# Substitutions in a nanobody against a Flavobacteriaceae endonuclease

Our target is an endonuclease from Flavobacteriaceae, possibly a single domain of the protein. The site is a patch of strands, rich in aromatic and aliphatic side chains, bordered by helices and loops. Everything we say about binding is estimated from modeled structures and has yet to be tested experimentally.

The target sequence: MKKSHVYFMTNKNNTVIYIGVTANLLKRVYEHKTKKYKSAFTSKYNCDKLVYFEEYSDITQAITREKQLKAGNRKKRKV

The starting nanobody: QVQLQESGGGLVQAGGSLTLSCAVSGLTLNNYVMGWFRQAPGKEREFVAAIIWSVGITYYTDSVKGRFTISRDNAKNTVFLQMNSLKPEDTAVYYCAATRLSGVIFLNELSLWSYWGQGTQVTVSS

Predicted structure:
């Protein structure tokens, strides 16, 4: 069973944050670096530096984490 | 009601240090990016530093790399800017800002930042 990831990319100057989810991190990072992405944004701004990732046992968990990061549905609290 | 309140500004000699704080109320920051901007007299507001709250990843404009450090305190809902080796050209009003984490963020696009503080003056004398 392949691992899945939530990952963050940036450009050369560290002025862009890109967040993604993938079932194949190595392939996805390669696609970013070779500009095989069809998105004009990632090609134009050269978001080819992987700066962070989290590993999960399946894609559903990674998607849930990405949504949690964006939506903030759960607040961490110290009791 | 969202409030961002900066503090810690002041007058300091070149080569000195200051720590700015930004206390946030009315937001749950775990899905936000926090940032610092500055505006010198007669100039446009410019990006200084940012931190992704939930994961702690930081970003800096080139002119402050190695001298400034952005950090946060989860318990206090507060972001900090440690400024070392200050130069007269760092003189500006410093603003704290917040934007929601999304799939793509242009850190130096002012219109993307939803919440702003009132600013705190930093003056660096030669």
């Amino acid at each position: 069973m392949k691992k899945s990831h939530v990952y963050f990319m940036t450009n050369k100057n560290n002025t862009v944050i890109y967040i993604g989810v993938t079932a194949n991190l190595l392939k996805r990072v390669y696609e970013h670096k070779t500009k095989k992405y069809k998105s004009a944004f990632t090609s134009k701004y050269n978001c080819d530096k992987l700066v962070y990732f989290e590993e999960y046992s399946d894609i559903t968990q990674a998607i849930t984490r990405e949504k949690q990061l964006k939506a903030g549905n759960r607040k961490k609290r110290k009791v | 009601q969202v409030q961002l309140q900066e503090s810690g500004g002041g007058l300091v000699q070149a080569g000195g240090s200051l720590t700015l704080s930004c206390a946030v109320s009315g937001l749950t920051l775990n899905n936000y990016v926090m940032g610092w901007f500055r505006q010198a007299p007669g100039k446009e507001r410019e990006f200084v530093a940012a931190i992704i709250w939930s994961v702690g990843i930081t970003y800096y404009t080139d002119s402050v790399k190695g001298r400034f450090t952005i950090s946060r305190d989860n318990a206090k809902n507060t972001v900090f800017l440690q400024m070392n080796s200050l130069k007269p050209e760092d003189t500006a009003v410093y603003y704290c800002a917040a934007t929601r984490l999304s799939g793509v963020i242009f850190l130096n696009e002012l219109s993307l930042w939803s919440y702003w503080g009132q600013g705190t003056q930093v003056t660096v004398s030669s």

We number each chain sequentially, without an antibody numbering scheme. At the start, the nanobody's CDR3 forms backbone hydrogen bonds with target Thr15, Ile17 and Ile19, while CDR2 lies against target Phe8 and Tyr52 and CDR1 reaches Ala71. All substitutions are in the nanobody, and each variant is built on the best design so far, our baseline.

## 1. G103S + I105L

If G103S + I105L is introduced, the predicted verdict for binding is essentially no change. Both CDR3 positions keep their backbone hydrogen bonds, and Leu105 packs on target Ile17 as isoleucine did. Ser103 adds hydrogen bonds to target Glu66 and Lys70, but nanobody Val33 loses Ile17. Exposed hydrogen bonds may gain little over those with water. We keep the baseline.

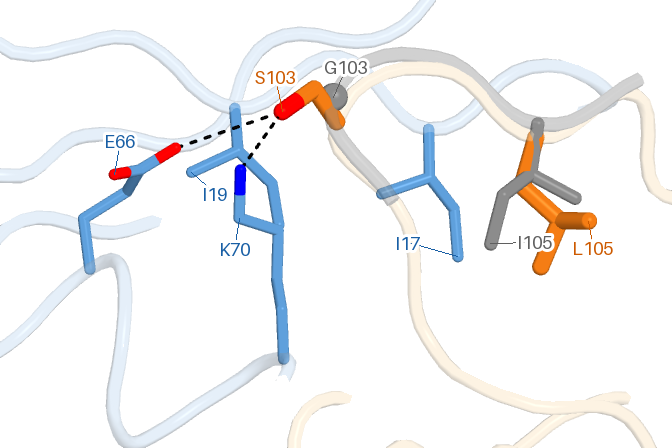
G103S + I105L beside target Ile17, Ile19, Glu66 and Lys70, with old side chains gray, new ones orange and target residues blue. The close-ups each come from a single predicted structure, whose polar contacts are dashed; the text goes by what most predictions agree on, which may be fewer bonds.

## 2. I52L + L107Y

I52L + L107Y seems to diminish predicted affinity sharply. In the baseline, CDR2's Ile52 touches target Phe8 and Ile17, and CDR3's Leu107 covers Thr15 and Ile17. Tyrosine may be too bulky here, but the model cannot place this variant reliably, so its contacts are unknown.

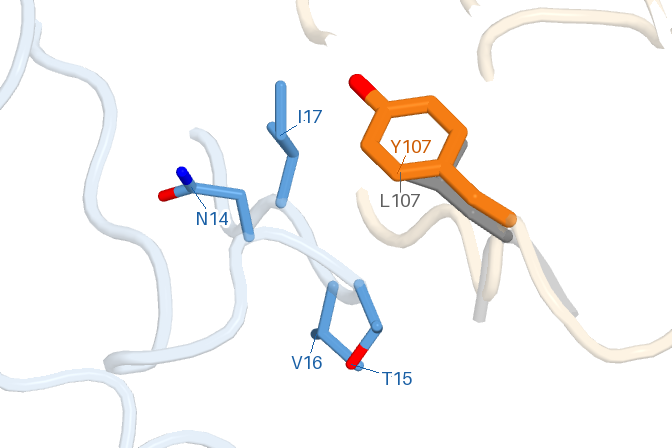
L107Y near target Asn14, Thr15, Val16 and Ile17.

## 3. V55N + R100Y + G103N

It seems that the V55N + R100Y + G103N variant binds far less strongly than the baseline in the model. Asparagine makes position 55, against target Tyr52, polar. Tyrosine replaces the arginine that hydrogen-bonds to target Ala71's backbone, and position 103 gains a side chain beside Ile19. With no dependable pose, we cannot separate these effects.

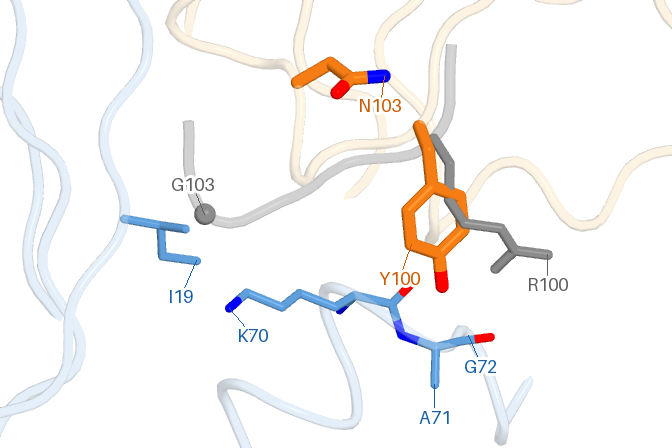
R100Y + G103N, overlaid on the baseline pose, near target Ile19, Lys70, Ala71 and Gly72.

## 4. N30S + N31E

In the N30S + N31E variant, the predicted association is weaker than in the baseline. In CDR1, Asn30 only grazes target Leu69, while Asn31 rests on Ala71. Glutamate's length and charge may suit that small nonpolar neighbor poorly, though the new pose is too uncertain to tell.

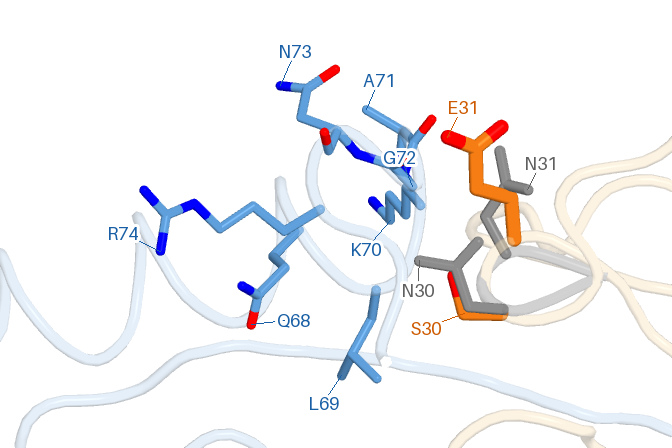
N30S + N31E, overlaid on the baseline pose, along target Gln68 through Arg74.

## 5. V55P + F106N

With V55P + F106N, computed binding comes out much weaker than for the baseline. Phe106 normally sits among target Val16, Phe41 and Tyr45, a hydrophobic cluster where a small amide is probably a poor replacement. Proline could also distort CDR2 beside target Tyr52. No clear binding arrangement emerges.

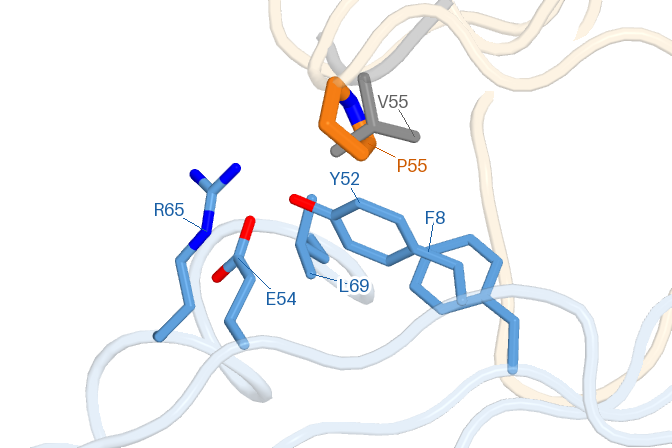
V55P with target Phe8, Tyr52, Glu54, Arg65 and Leu69.

## 6. I57D + R100K

In silico, the I57D + R100K variant's affinity declines relative to the baseline. Asp57 still meets target Phe8 and Tyr52, but presses a charge against their rings, which is probably costly. Lys100 loses arginine's hydrogen bond to target Ala71 and merely brushes Lys70. Nanobody Val55 gains target Phe8, yet Val33 and Ile52 lose Ile17, and Val104 loses Tyr18.

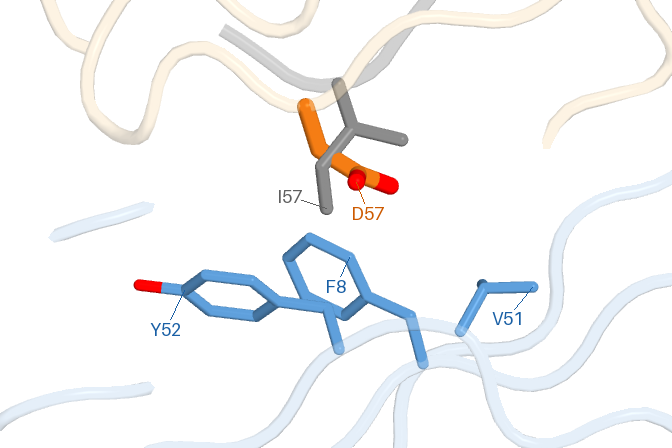
I57D beside target Phe8, Val51 and Tyr52.

## 7. S102G + G103D + V104S

If S102G + G103D + V104S is introduced, the predicted verdict is impairment. Position 102 remains marginal, and Asp103 keeps the backbone bond while adding a salt bridge to target Lys70. Ser104 retains target Phe41 but loses Tyr18. Nanobody Ile105 gains target Ile19, while Val33 and Ile52 lose Ile17. The salt bridge apparently cannot repay the lost nonpolar packing.

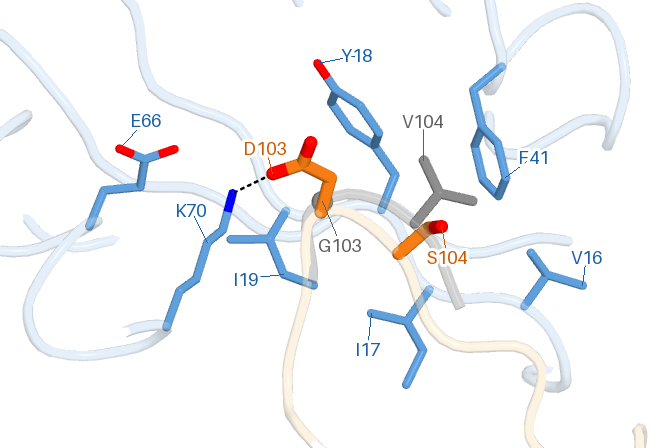
G103D + V104S with target Val16 through Ile19, Phe41, Glu66 and Lys70.

## 8. G103L + F106L

G103L + F106L seems to diminish modeled affinity. One leucine adds bulk where glycine bonds to target Ile19's backbone; the other replaces the ring against Val16, Phe41 and Tyr45. The pose is unresolved, so contacts cannot tell us which matters.

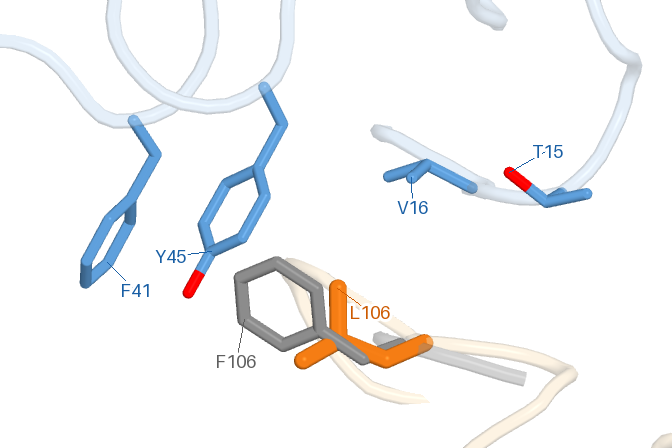
F106L near target Thr15, Val16, Phe41 and Tyr45.

## 9. Y59I + G103L

It seems that the Y59I + G103L variant is predicted to bind less strongly than the baseline. Isoleucine removes the CDR2 ring that lies against target Asn14 and Ile17. Again, placement is uncertain. Leu103 is common to this setback and the previous one, which makes it suspect without isolating it.

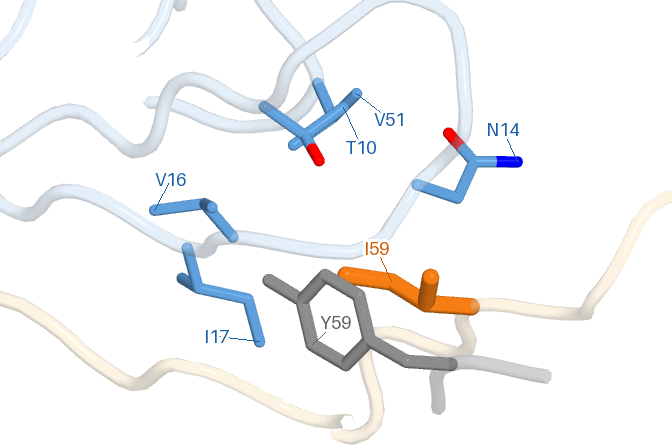
Y59I near target Thr10, Asn14, Val16, Ile17 and Val51.

## 10. V104Y + L107N

In the V104Y + L107N variant, the modeled association is far weaker than in the baseline. Tyrosine may crowd the space valine occupies against target Tyr18 and Phe41, while asparagine offers less hydrophobic cover for Thr15 and Ile17. Both are inferences, since no trustworthy pose is found.

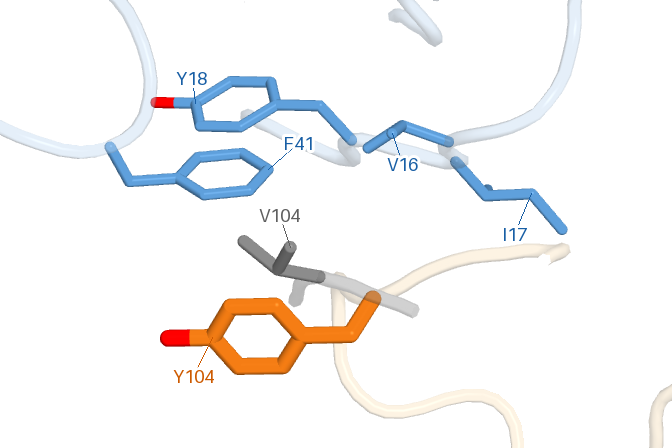
V104Y, overlaid on the baseline pose, beside target Val16, Ile17, Tyr18 and Phe41.

## 11. L101V + I105F

With L101V + I105F, predicted binding comes out much weaker than for the baseline. Valine may fall short of target Leu69, which Leu101 touches. Phenylalanine may crowd target Ile17, where position 105 both packs and forms a backbone bond. The model settles on no convincing complex.

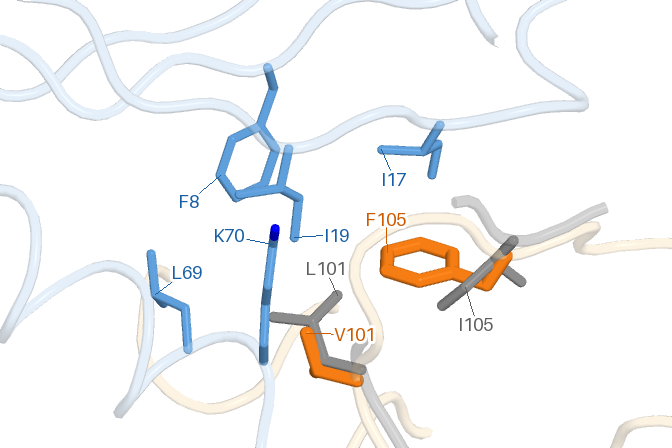
L101V + I105F with target Phe8, Ile17, Ile19, Leu69 and Lys70.

## 12. I52L + V104I

In silico, the I52L + V104I variant's affinity falls below the baseline's. Leu52 keeps target Phe8 but loses Ile17, and Ile104 keeps Phe41 but loses Tyr18. Nanobody Val33 also slips off Ile17. These substitutions preserve hydrophobicity, so side-chain shape appears to matter too.

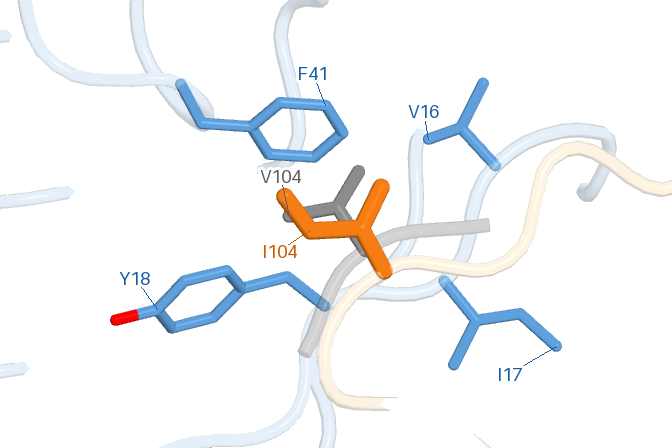
V104I beside target Val16, Ile17, Tyr18 and Phe41.

## 13. G103F + V104G + F106L

If G103F + V104G + F106L is introduced, the predicted verdict is improvement. Phe103 retains the backbone bond to target Ile19 and takes over Tyr18 and Phe41, formerly Val104's partners. Gly104 makes only glancing contact, plausibly leaving room for the ring. Leu106 still reaches target Val16, Phe41 and Tyr45, so the F106L seen in variant 8 is tolerated in this setting. All three substitutions enter the baseline.

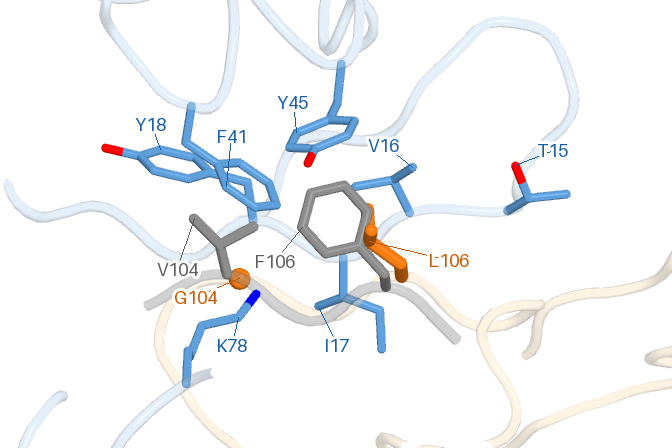
V104G + F106L with target Thr15 through Tyr18, Phe41, Tyr45 and Lys78.

## 14. N30Y + N108R

N30Y + N108R seems to enhance predicted affinity. Where Asn30 scarcely reached target Leu69, the longer Tyr30 packs on Gln68 and hydrogen-bonds to Arg65, extending CDR1's hold along the helix. Arg108, in CDR3, rests on target Thr15 as asparagine did. The contacts point toward tyrosine, but its contribution is not isolated. We carry both forward.

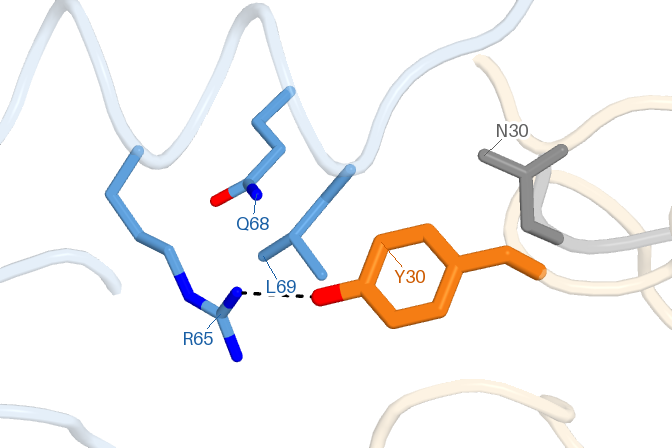
N30Y beside target Arg65, Gln68 and Leu69.

## 15. G104H + L107I

It seems that the G104H + L107I variant binds far less strongly than the baseline in the model. Ile107 preserves leucine's backbone bond to target Thr15 and its packing on Thr15 and Ile17. His104 gains Tyr18 and Phe41, but nanobody Phe103 loses Phe41. The two rings may compete for one surface, although that exchange hardly explains so large a drop. We keep Gly104 and Leu107.

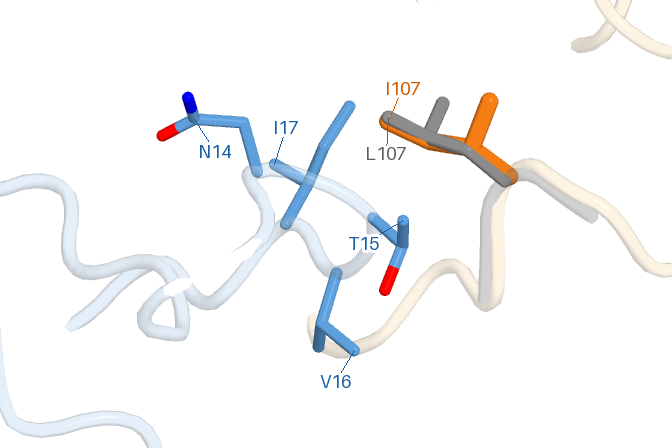
L107I near target Asn14, Thr15, Val16 and Ile17.

## 16. Y59F + T99V

In the Y59F + T99V variant, the predicted association is stronger than in the baseline. Phe59 keeps target Asn14 and Ile17 and adds Thr10, perhaps settling closer without the hydroxyl. Nanobody Val55 gains target Phe8, while Ile105 loses its packing on Ile17. Position 99 in CDR3 has no lasting target contact before or after, so any effect there is probably indirect. Both substitutions are kept.

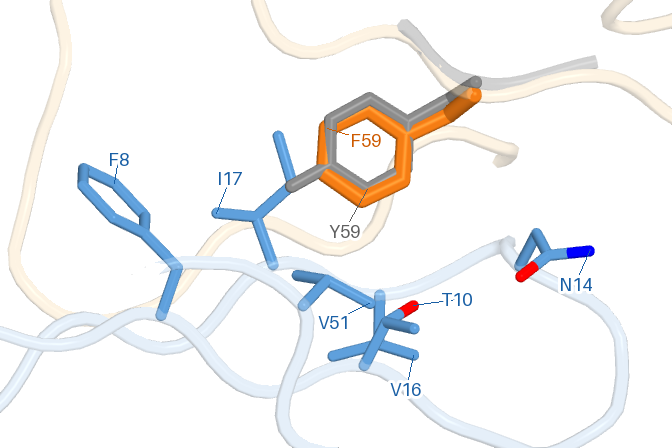
Y59F with target Phe8, Thr10, Asn14, Val16, Ile17 and Val51.

## What this target wants

Our best design is variant 16, carrying N30Y + Y59F + T99V + G103F + V104G + F106L + N108R. It has a confidently modeled interface and is predicted to bind far better than the start.

Its sequence: QVQLQESGGGLVQAGGSLTLSCAVSGLTLYNYVMGWFRQAPGKEREFVAAIIWSVGITFYTDSVKGRFTISRDNAKNTVFLQMNSLKPEDTAVYYCAAVRLSFGILLRELSLWSYWGQGTQVTVSS

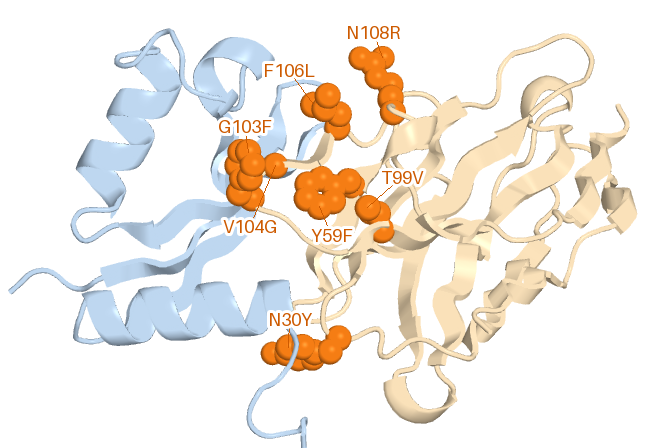
The final complex, with the target pale blue, the nanobody pale orange and side chains that differ from the start as orange spheres.

The predictions favor a CDR3 whose positions 103, 105 and 107 make backbone hydrogen bonds to target Ile19, Ile17 and Thr15, surrounded by fitted hydrophobic side chains. Target Tyr18 and Phe41 suit phenylalanine at 103 paired with glycine at 104. Leucines serve at 101, 106 and 107, and isoleucine or leucine at 105.

In CDR2, they favor Ile52, Val55 and Ile57 over target Phe8 and its neighbors, with Phe59 reaching Thr10, Asn14 and Ile17. In CDR1, Val33 covers target Ile17, Asn31 rests on Ala71, and Tyr30 supplies a long aromatic side chain that can hydrogen-bond to Arg65.

Since substitutions always come in groups, the cautions are tentative. The predictions disfavor polar or charged replacements at 55, 57, 106 and 107, rings at 104, 105 or 107, and even conservative swaps that uncover target Ile17 and Tyr18. Added polar contacts to target Lys70 bring no evident gain; preserving the close nonpolar fit appears to matter more.